# An antibody Fv against TnpW, residue by residue

The starting design is an antibody Fv directed at the bacterial transposon-encoded protein TnpW, and how it sits on this target cannot be predicted with confidence. All structures here are computed, and the binding outcomes are derived from them rather than measured.

Target: MPKTRYEVPEIDVKVSGGQKKFVRYKEGVELYSLGRHTFEVIAKEAGAVYRVKRCVLVNTQKVDEYLENFCDGNNPSI

Starting design: VH: QVQLQQSGPRLVRPSQTLSLTCAISGDSVSSTAALWSWIRQSPSRGLEWLGRTLYRSKWYNDYAVSVKSRITVNPDTSRNQFTLQLNSVTPEDTALYYCARIDLDLLESAFDYWGQGTLVTVSS VL: QSALTQPASVSGSPGQSITISCTGTSSEGVDIDYATWYQQHPDKAPKVLLYYVDFRSSGVSSRFSGSKSGNTASLTISGLQAEDQADYHCSSVTSSDNDVFGGGTKLTVL

Predicted complex (target, then binder):
Amino acid sequence: MPKTRYEVPEIDVKVSGGQKKFVRYKEGVELYSLGRHTFEVIAKEAGAVYRVKRCVLVNTQKVDEYLENFCDGNNPSI
Amino acid sequence: QVQLQQSGPRLVRPSQTLSLTCAISGDSVSSTAALWSWIRQSPSRGLEWLGRTLYRSKWYNDYAVSVKSRITVNPDTSRNQFTLQLNSVTPEDTALYYCARIDLDLLESAFDYWGQGTLVTVSS
Amino acid sequence: QSALTQPASVSGSPGQSITISCTGTSSEGVDIDYATWYQQHPDKAPKVLLYYVDFRSSGVSSRFSGSKSGNTASLTISGLQAEDQADYHCSSVTSSDNDVFGGGTKLTVL
Repeated sequence: MPKTRYEVPEIDVKVSGGQKKFVRYKEGVELYSLGRHTFEVIAKEAGAVYRVKRCVLVNTQKVDEYLENFCDGNNPSI
Repeated sequence: QVQLQQSGPRLVRPSQTLSLTCAISGDSVSSTAALWSWIRQSPSRGLEWLGRTLYRSKWYNDYAVSVKSRITVNPDTSRNQFTLQLNSVTPEDTALYYCARIDLDLLESAFDYWGQGTLVTVSS
Repeated sequence: QSALTQPASVSGSPGQSITISCTGTSSEGVDIDYATWYQQHPDKAPKVLLYYVDFRSSGVSSRFSGSKSGNTASLTISGLQAEDQADYHCSSVTSSDNDVFGGGTKLTVL
């Protein structure tokens, strides 16, 4: 059974490398320096959105992996 | 565009059950992004959240402490609606009743769509 | 004893700025970061103005802004207009995941 943010004490524990594994949308906006709408779109496109009752969390590792698709270095023909 | 259409009786006698229905168009009652709530408004208490239903592989309900012993909120996926049942009503339950939605992906905690409101009077 | 406290009324003249406060009252564990503001005209359902303290809902004038300090959220309306005369409600979320509303504030435009 999924639990709320208040019922999962480890949800705020940072992952290896000093970054939270899961963030709220507002925390992600600050963390990634993206606009609110852009971050919500990116999080959904990355398949990073988790829903625990009313709590919505975004997996930062999945967002990081997804953002690699937009690196200009991935286009060798330029 | 989401619309919430309310229906139900406007007069209920004390000790009976108040029942209201909220029909949803433009969204699904089983949407995993949505919370479906009942809220009432009276001059003496202002806006008061009563409870909600939400879907996460199964149905969950949360209710305000003040009504928890008397309230049930039921989803109906076949009709795309959800209902309020409030048992053992008293004149203090007289209020304007609203259904409302939260979309957790958009506004996180804001009720972005509301029904038209149903004024329910509890009187003999 | 509402978990959120608002002034019962405020007033201002056209063109002025006014501020409405919403304070979490102690023991319920209200998370003011979820502060949400609604405008309600007579005989109408509430309409979202701001959510998550200071994010403006789509189509809402930039004259409406939000802030927080400590356990108090504030709604500021600049350039007050006659149509701003309405009831204003704040809401938030408790540590038990319940939604709660303030008592509401009646704004009179003089």

Numbering runs sequentially along each chain, with no antibody scheme applied. Binder residues are marked heavy or light, and unmarked residues belong to the target. Each mutant is compared with the baseline, the best design up to that point.

## The first and second loops of each chain

Light F55W is predicted to make binding stronger. The Fv now has a definite pose, in which this CDR-L2 tryptophan lies against the target's helical residues Y25, K26, V29 and R36. Its broad ring plausibly covers more nonpolar surface than phenylalanine can, including the lysine and arginine stems. This mutant becomes the baseline.

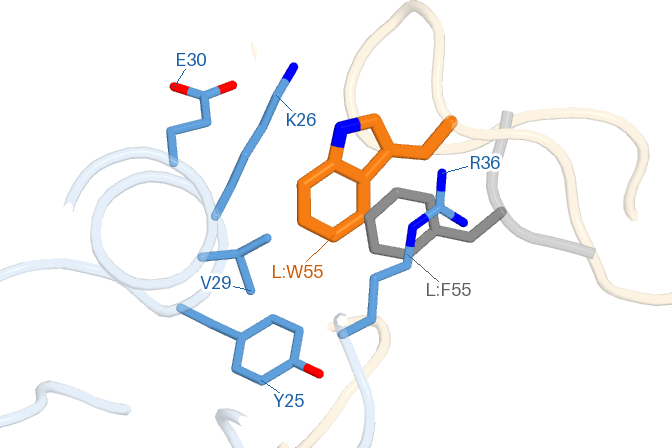
Light F55W with target Y25, K26, V29, E30 and R36, showing the old side chain in gray, the new one in orange and the target's residues in blue. Dashes in these pictures mark polar contacts in a single prediction; the discussion ignores those that don't recur across predictions.

Of the two, the baseline and heavy L35W + light D31R, the better predicted binder is the baseline. There, heavy L35 in CDR-H1 rests on R54, and light D31 in CDR-L1 forms a salt bridge with R24. The mutant cannot be placed reliably. Crowding at the first site and charge repulsion at the second are both possible causes.

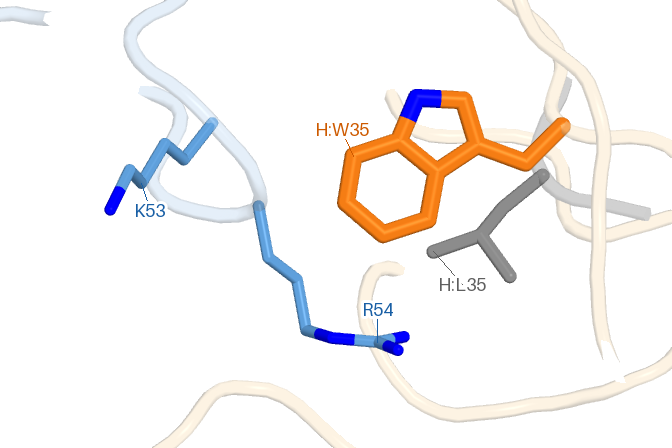
Heavy L35W beside target K53 and R54.

My read on heavy L54Y + heavy E108Q is a probable gain in predicted affinity. In CDR-H2, the leucine touches K53 and R54, whereas the tyrosine touches only K53. In CDR-H3, the glutamine gives up the glutamate's backbone hydrogen bond to R54.

The pose shifts, bringing heavy R52 and heavy I102 onto R54 and heavy L104 onto R51. Heavy Y60 leaves K53, heavy L106 leaves E40, and heavy D105 escapes the like charge of E40. The benefit may lie in this resettling, though neither mutation can be credited alone. Both are carried forward.

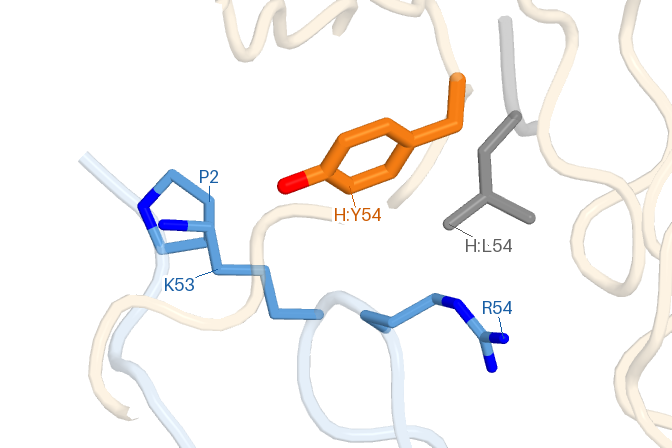
Heavy L54Y with target P2, K53 and R54.

Mutant heavy R52K is classed as affinity-lowering in the prediction. The CDR-H2 arginine lies against R54 despite their shared charge. Lysine makes no lasting contact, and a new hydrogen bond from heavy S109 to R54 does not compensate. Arginines can stack their flat guanidinium groups, which may be what lysine lacks here.

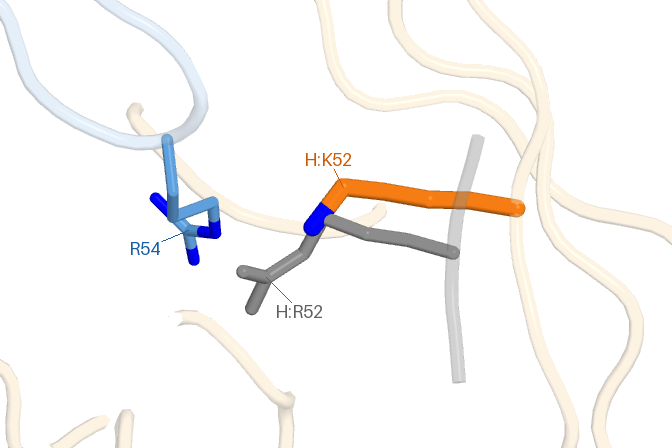
Heavy R52K next to target R54.

What light V53D produces is tighter predicted binding. The CDR-L2 valine has no stable contact, and the aspartate only grazes K26. Nearby, light Y34 moves off C55 and onto K26, light Y52 gains Y25, and light D31 loses its salt bridge to R24. A negative charge near K26 may help seat the loop, so the effect could be largely indirect. The mutation joins the baseline.

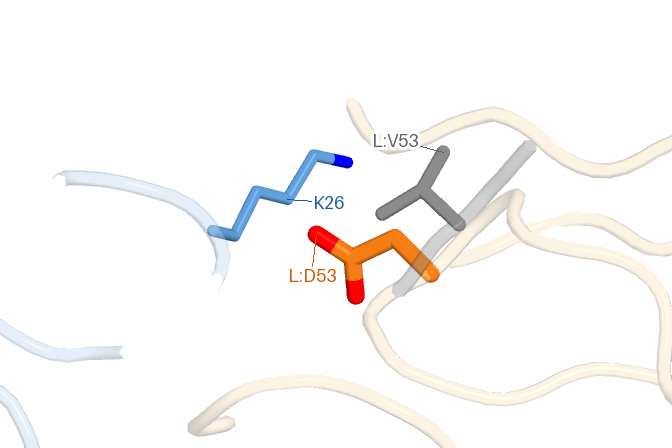
Light V53D near target K26.

Light V30M makes no real difference to predicted binding. Neither side chain holds a contact with the target from this CDR-L1 position, so the longer methionine apparently has nothing to add. The baseline keeps valine.

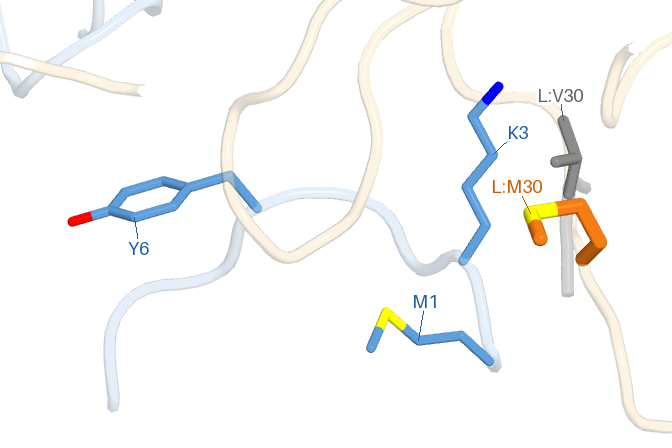
Light V30M with target M1, K3 and Y6.

Between the baseline and heavy T32S + light W55F, the baseline is expected to bind better. In CDR-H1, threonine hydrogen-bonds to R51, while serine merely brushes it. The phenylalanine keeps K26 and R36 but loses the tryptophan's contact with V29. This agrees with the earlier preference for the larger ring, although either mutation could contribute.

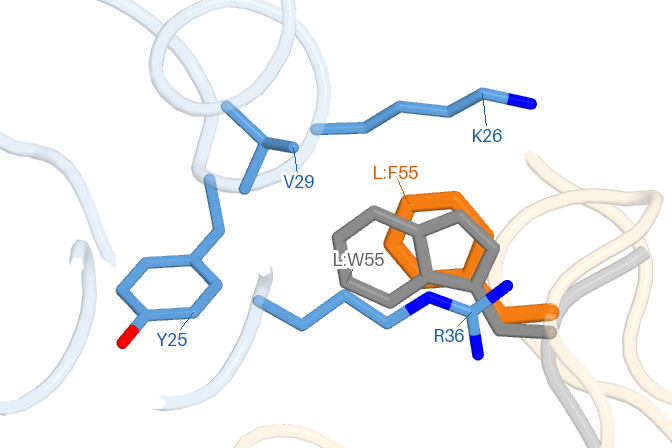
Light W55F with target Y25, K26, V29 and R36.

## The light framework and the surrounding loops

I read light Y51A as probably a large loss in predicted affinity. This framework tyrosine has only a glancing contact with R36. Alanine has none, and light W55 picks up Y25. Such small changes do not explain so large an effect; perhaps the ring supports the neighboring loops.

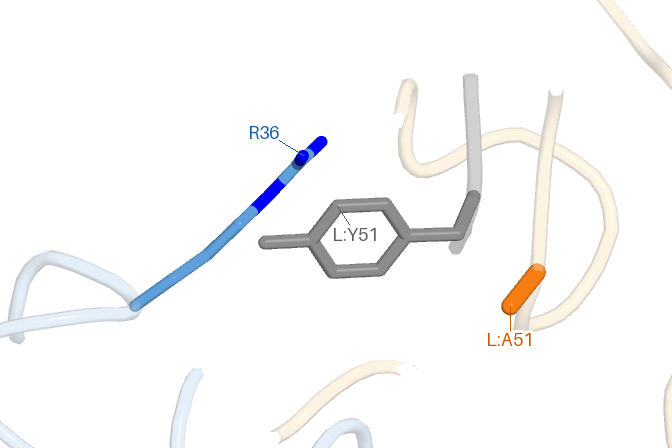
Light Y51A near target R36.

Mutant heavy Y54T is predicted to be affinity-preserving. In the current baseline the tyrosine only skims K53, and threonine loses that touch at no clear cost. An aromatic ring therefore seems unnecessary here, a reason for caution in crediting it for the earlier double mutant. The baseline is unchanged.

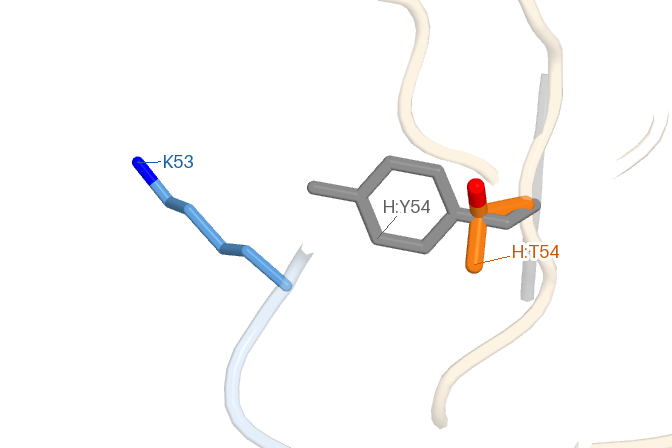
Heavy Y54T near target K53.

Light V30Y produces essentially unaltered binding in the model. Like valine and methionine, tyrosine finds no steady partner on the target, suggesting a tolerant position outside the working interface. Valine stays.

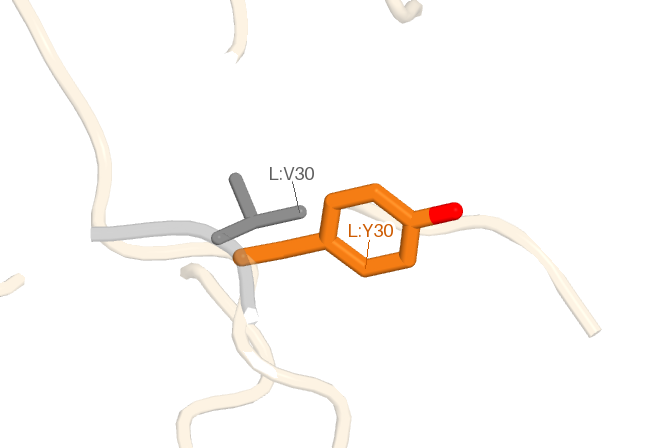
Light V30Y, with the old binder laid onto the new pose and no target residue close enough to be drawn.

## The target's helices and the segment around R54

Heavy L107E + light V93D makes predicted binding much weaker. Heavy L107 in CDR-H3 nestles against Y25, R36 and E40; glutamate keeps Y25 but brings a like charge close to E40. Light V93 in CDR-L3 lies against R5 and R54, whereas aspartate only grazes R24, R54 and C55.

Heavy T32 also loses R51 and light D97 loses R54, though light Y52 gains R24. Both mutations trade nonpolar packing for a charge that is costly to remove from water, a likely penalty that we cannot divide between them.

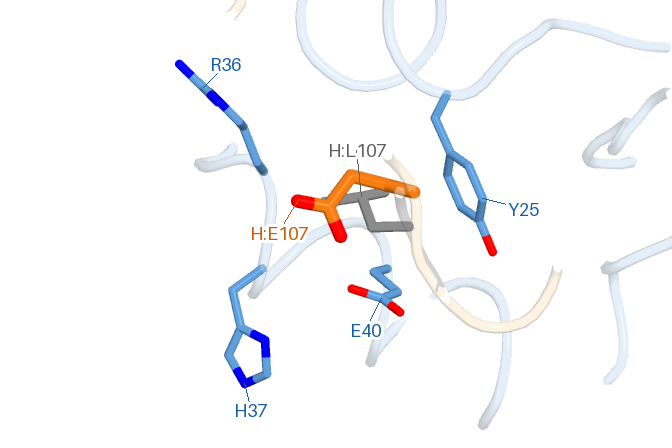
Heavy L107E among target Y25, R36, H37 and E40.

Of the baseline and heavy L35Y, the better predicted binder is the baseline, by a wide margin. Tyrosine exchanges leucine's contact with R54 for packing against K53 and a hydrogen bond to its backbone. Heavy D105 gains packing against K44, but heavy L104 leaves R54 and heavy T32 loses its bond to R51. Together with the tryptophan-containing mutant, this suggests that large rings fit this position poorly.

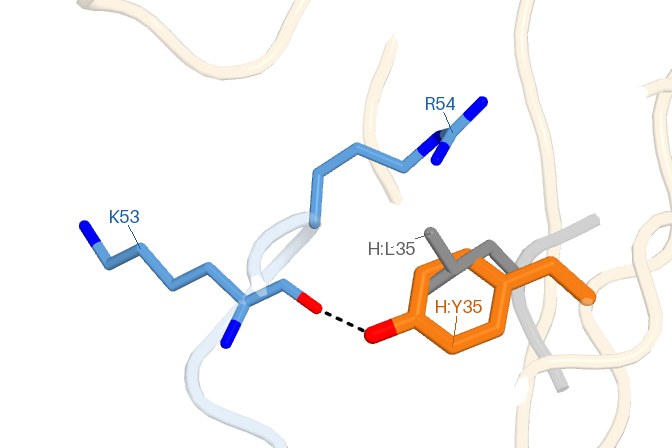
Heavy L35Y beside target K53 and R54.

My read on light W55D + light V93D is probably a steep fall in computed affinity. The baseline tryptophan covers K26, V29 and R36, and the valine meets R5 and R54. With aspartate at both sites, no dependable pose emerges. Opposite charge alone seems a poor substitute for nonpolar contact with these basic residues, although the two mutations are not tested separately.

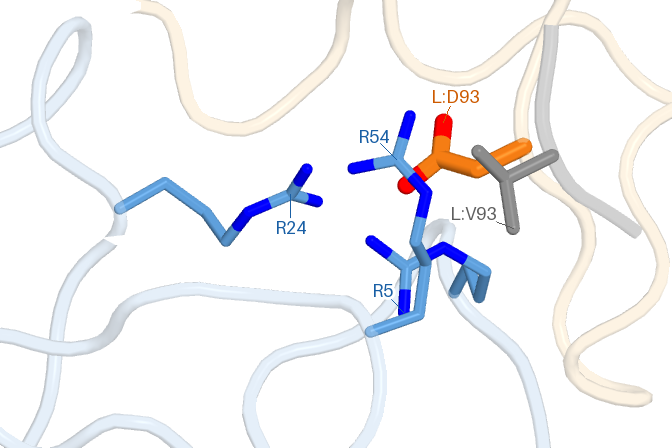
Light V93D with target R5, R24 and R54, the mutant laid onto the earlier design's pose.

Mutant light D54Y is modelled as affinity-lowering. The CDR-L2 aspartate forms a salt bridge with K26. Tyrosine still touches that lysine but cannot pair with its charge, and light Y52 loses its backbone hydrogen bond to K26 as well. At this position, charge appears to be worth more than added surface.

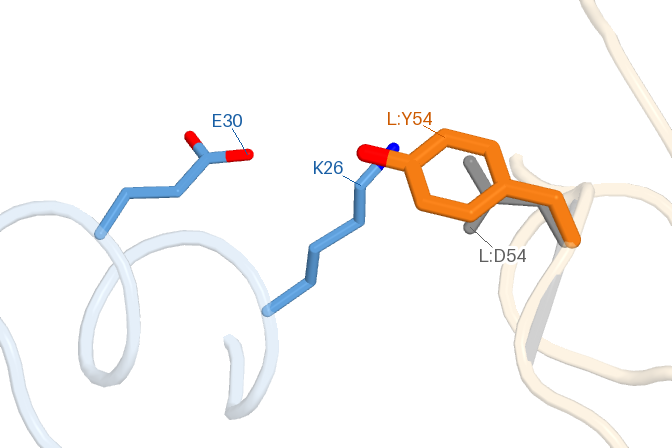
Light D54Y with target K26 and E30.

Heavy R52D is expected to make binding weaker. Although the mutation removes a like charge beside R54, the short aspartate makes no stable contact. Heavy L35 and heavy D62 gain K53, and heavy S109 bonds to the R54 backbone, but heavy T32 loses R51, heavy L107 loses R36 and light D97 loses K53. As with lysine, the missing arginine packing is a plausible cause.

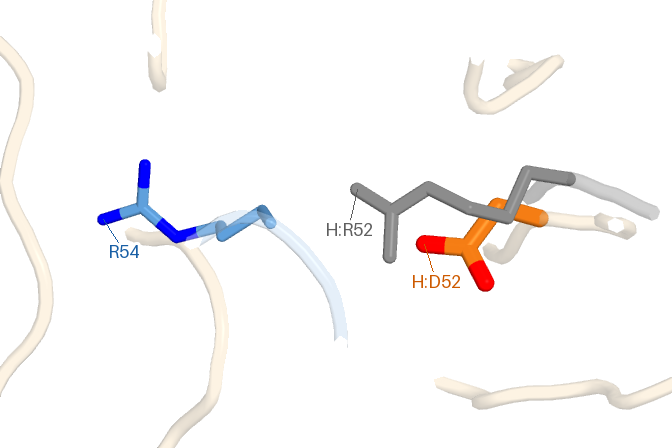
Heavy R52D next to target R54.

## The third loops and their neighbors

Between the baseline and light D99Y, the baseline is by far the better predicted binder. The CDR-L3 aspartate both lies against R54 and forms a salt bridge with it, while tyrosine holds no contact. The pose shifts: light D97 takes up a bridge to R54 and heavy Q108 replaces heavy L107 on Y25, but heavy I102 leaves R54 and heavy D105 loses its backbone bond to K44. The original bridge may help position both chains.

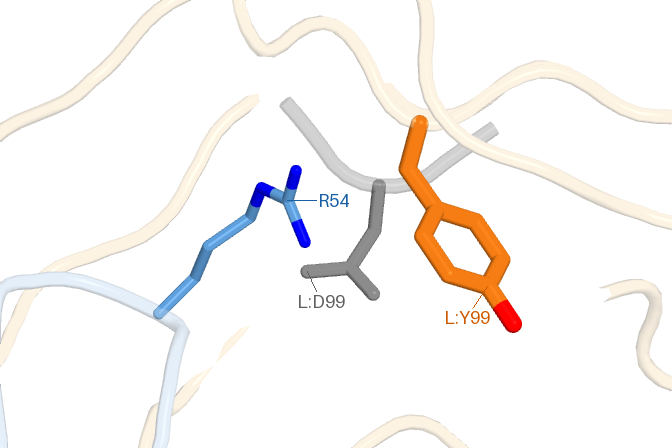
Light D99Y next to target R54.

I read heavy R52D + light Y52E as probably a large drop in modelled affinity. This time the aspartate does form a salt bridge with R54, in place of the arginine's packing. In CDR-L2, glutamate retains the backbone hydrogen bond to K26 but loses the tyrosine's packing against Y25 and K26.

In the shifted pose, heavy L107 leaves Y25 and R36, and heavy T32 loses R51. New contacts from heavy L35 to K53, heavy Q108 to Y25 and heavy S109 to R54 do not make up the loss. Since heavy R52D alone costs less, removing the ring probably adds to the damage.

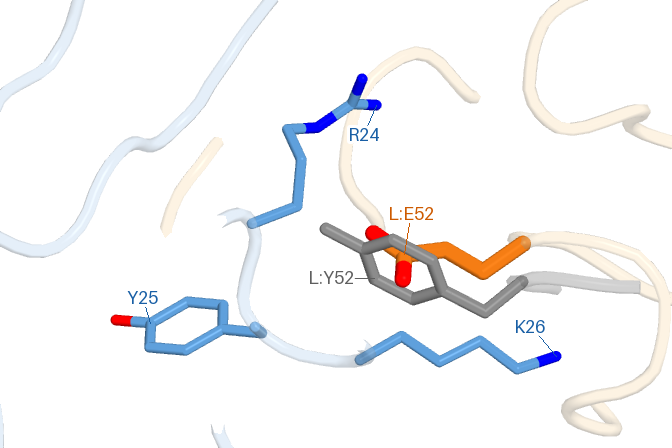
Light Y52E with target R24, Y25 and K26.

Mutant heavy I102L + heavy D103G is predicted to be strongly affinity-lowering. Local contacts in CDR-H3 do not explain this: leucine meets R54 as isoleucine does, and neither aspartate nor glycine engages the target. The pose nevertheless moves. Heavy L106 settles onto Y25, E40 and K44, while heavy D105 loses its bonds to K44 and R51, and heavy T32 loses R51. Altered branching or glycine's flexibility may reshape the loop.

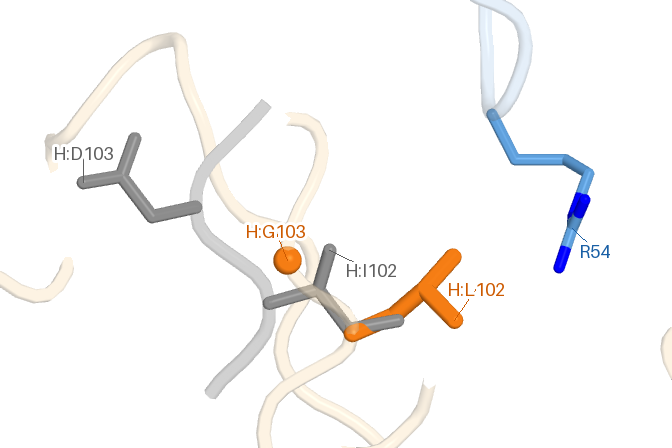
Heavy I102L + heavy D103G with target R54.

## The whole interface

The best design of the series carries heavy L54Y + heavy E108Q + light V53D + light F55W. It is predicted to bind far better than the start, with moderate confidence in the modelled interface.

Final design: VH: QVQLQQSGPRLVRPSQTLSLTCAISGDSVSSTAALWSWIRQSPSRGLEWLGRTYYRSKWYNDYAVSVKSRITVNPDTSRNQFTLQLNSVTPEDTALYYCARIDLDLLQSAFDYWGQGTLVTVSS VL: QSALTQPASVSGSPGQSITISCTGTSSEGVDIDYATWYQQHPDKAPKVLLYYDDWRSSGVSSRFSGSKSGNTASLTISGLQAEDQADYHCSSVTSSDNDVFGGGTKLTVL

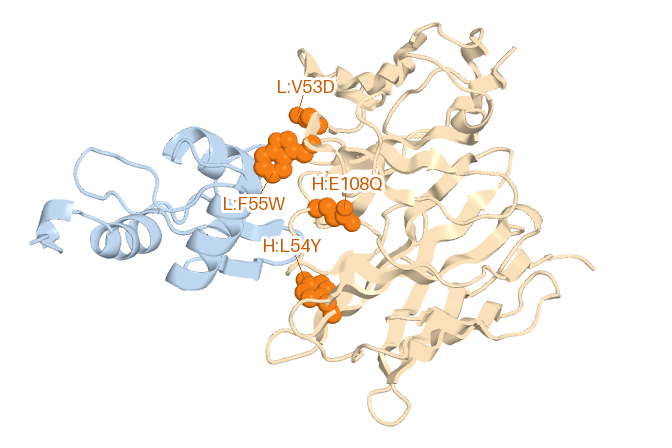
The whole final complex, with the target in pale blue, the binder in pale orange and the side chains that differ from the start as orange spheres.

The predictions favor a binder that surrounds target R54 with aliphatic side chains, at heavy L35, heavy I102, heavy L104 and light V93. Heavy R52 adds arginine packing, and light D99 supplies the countercharge. Nearby, target R51 takes a hydrogen bond from heavy T32 and a salt bridge from heavy D105, while light D33 and light D97 pair with R24 and R5, respectively.

On the helical patch of Y25, K26, V29 and R36, the favored partners are the rings of light W55 and light Y52 and the nonpolar side chain of heavy L107, with the acids light D53 and light D54 near K26. Light Y51 is strongly preferred over alanine despite its slight contact, whereas light position 30 and heavy position 54 allow some variety.

The predictions disfavor large rings at heavy position 35, tyrosine in place of the salt-bridging light D54 or light D99, and the paired change at heavy positions 102 and 103. They also disfavor the mutants that put acids where packing residues stand. Although this target surface is rich in lysine and arginine, it appears to want nonpolar cover for their long stems as well as well-placed acids at their tips.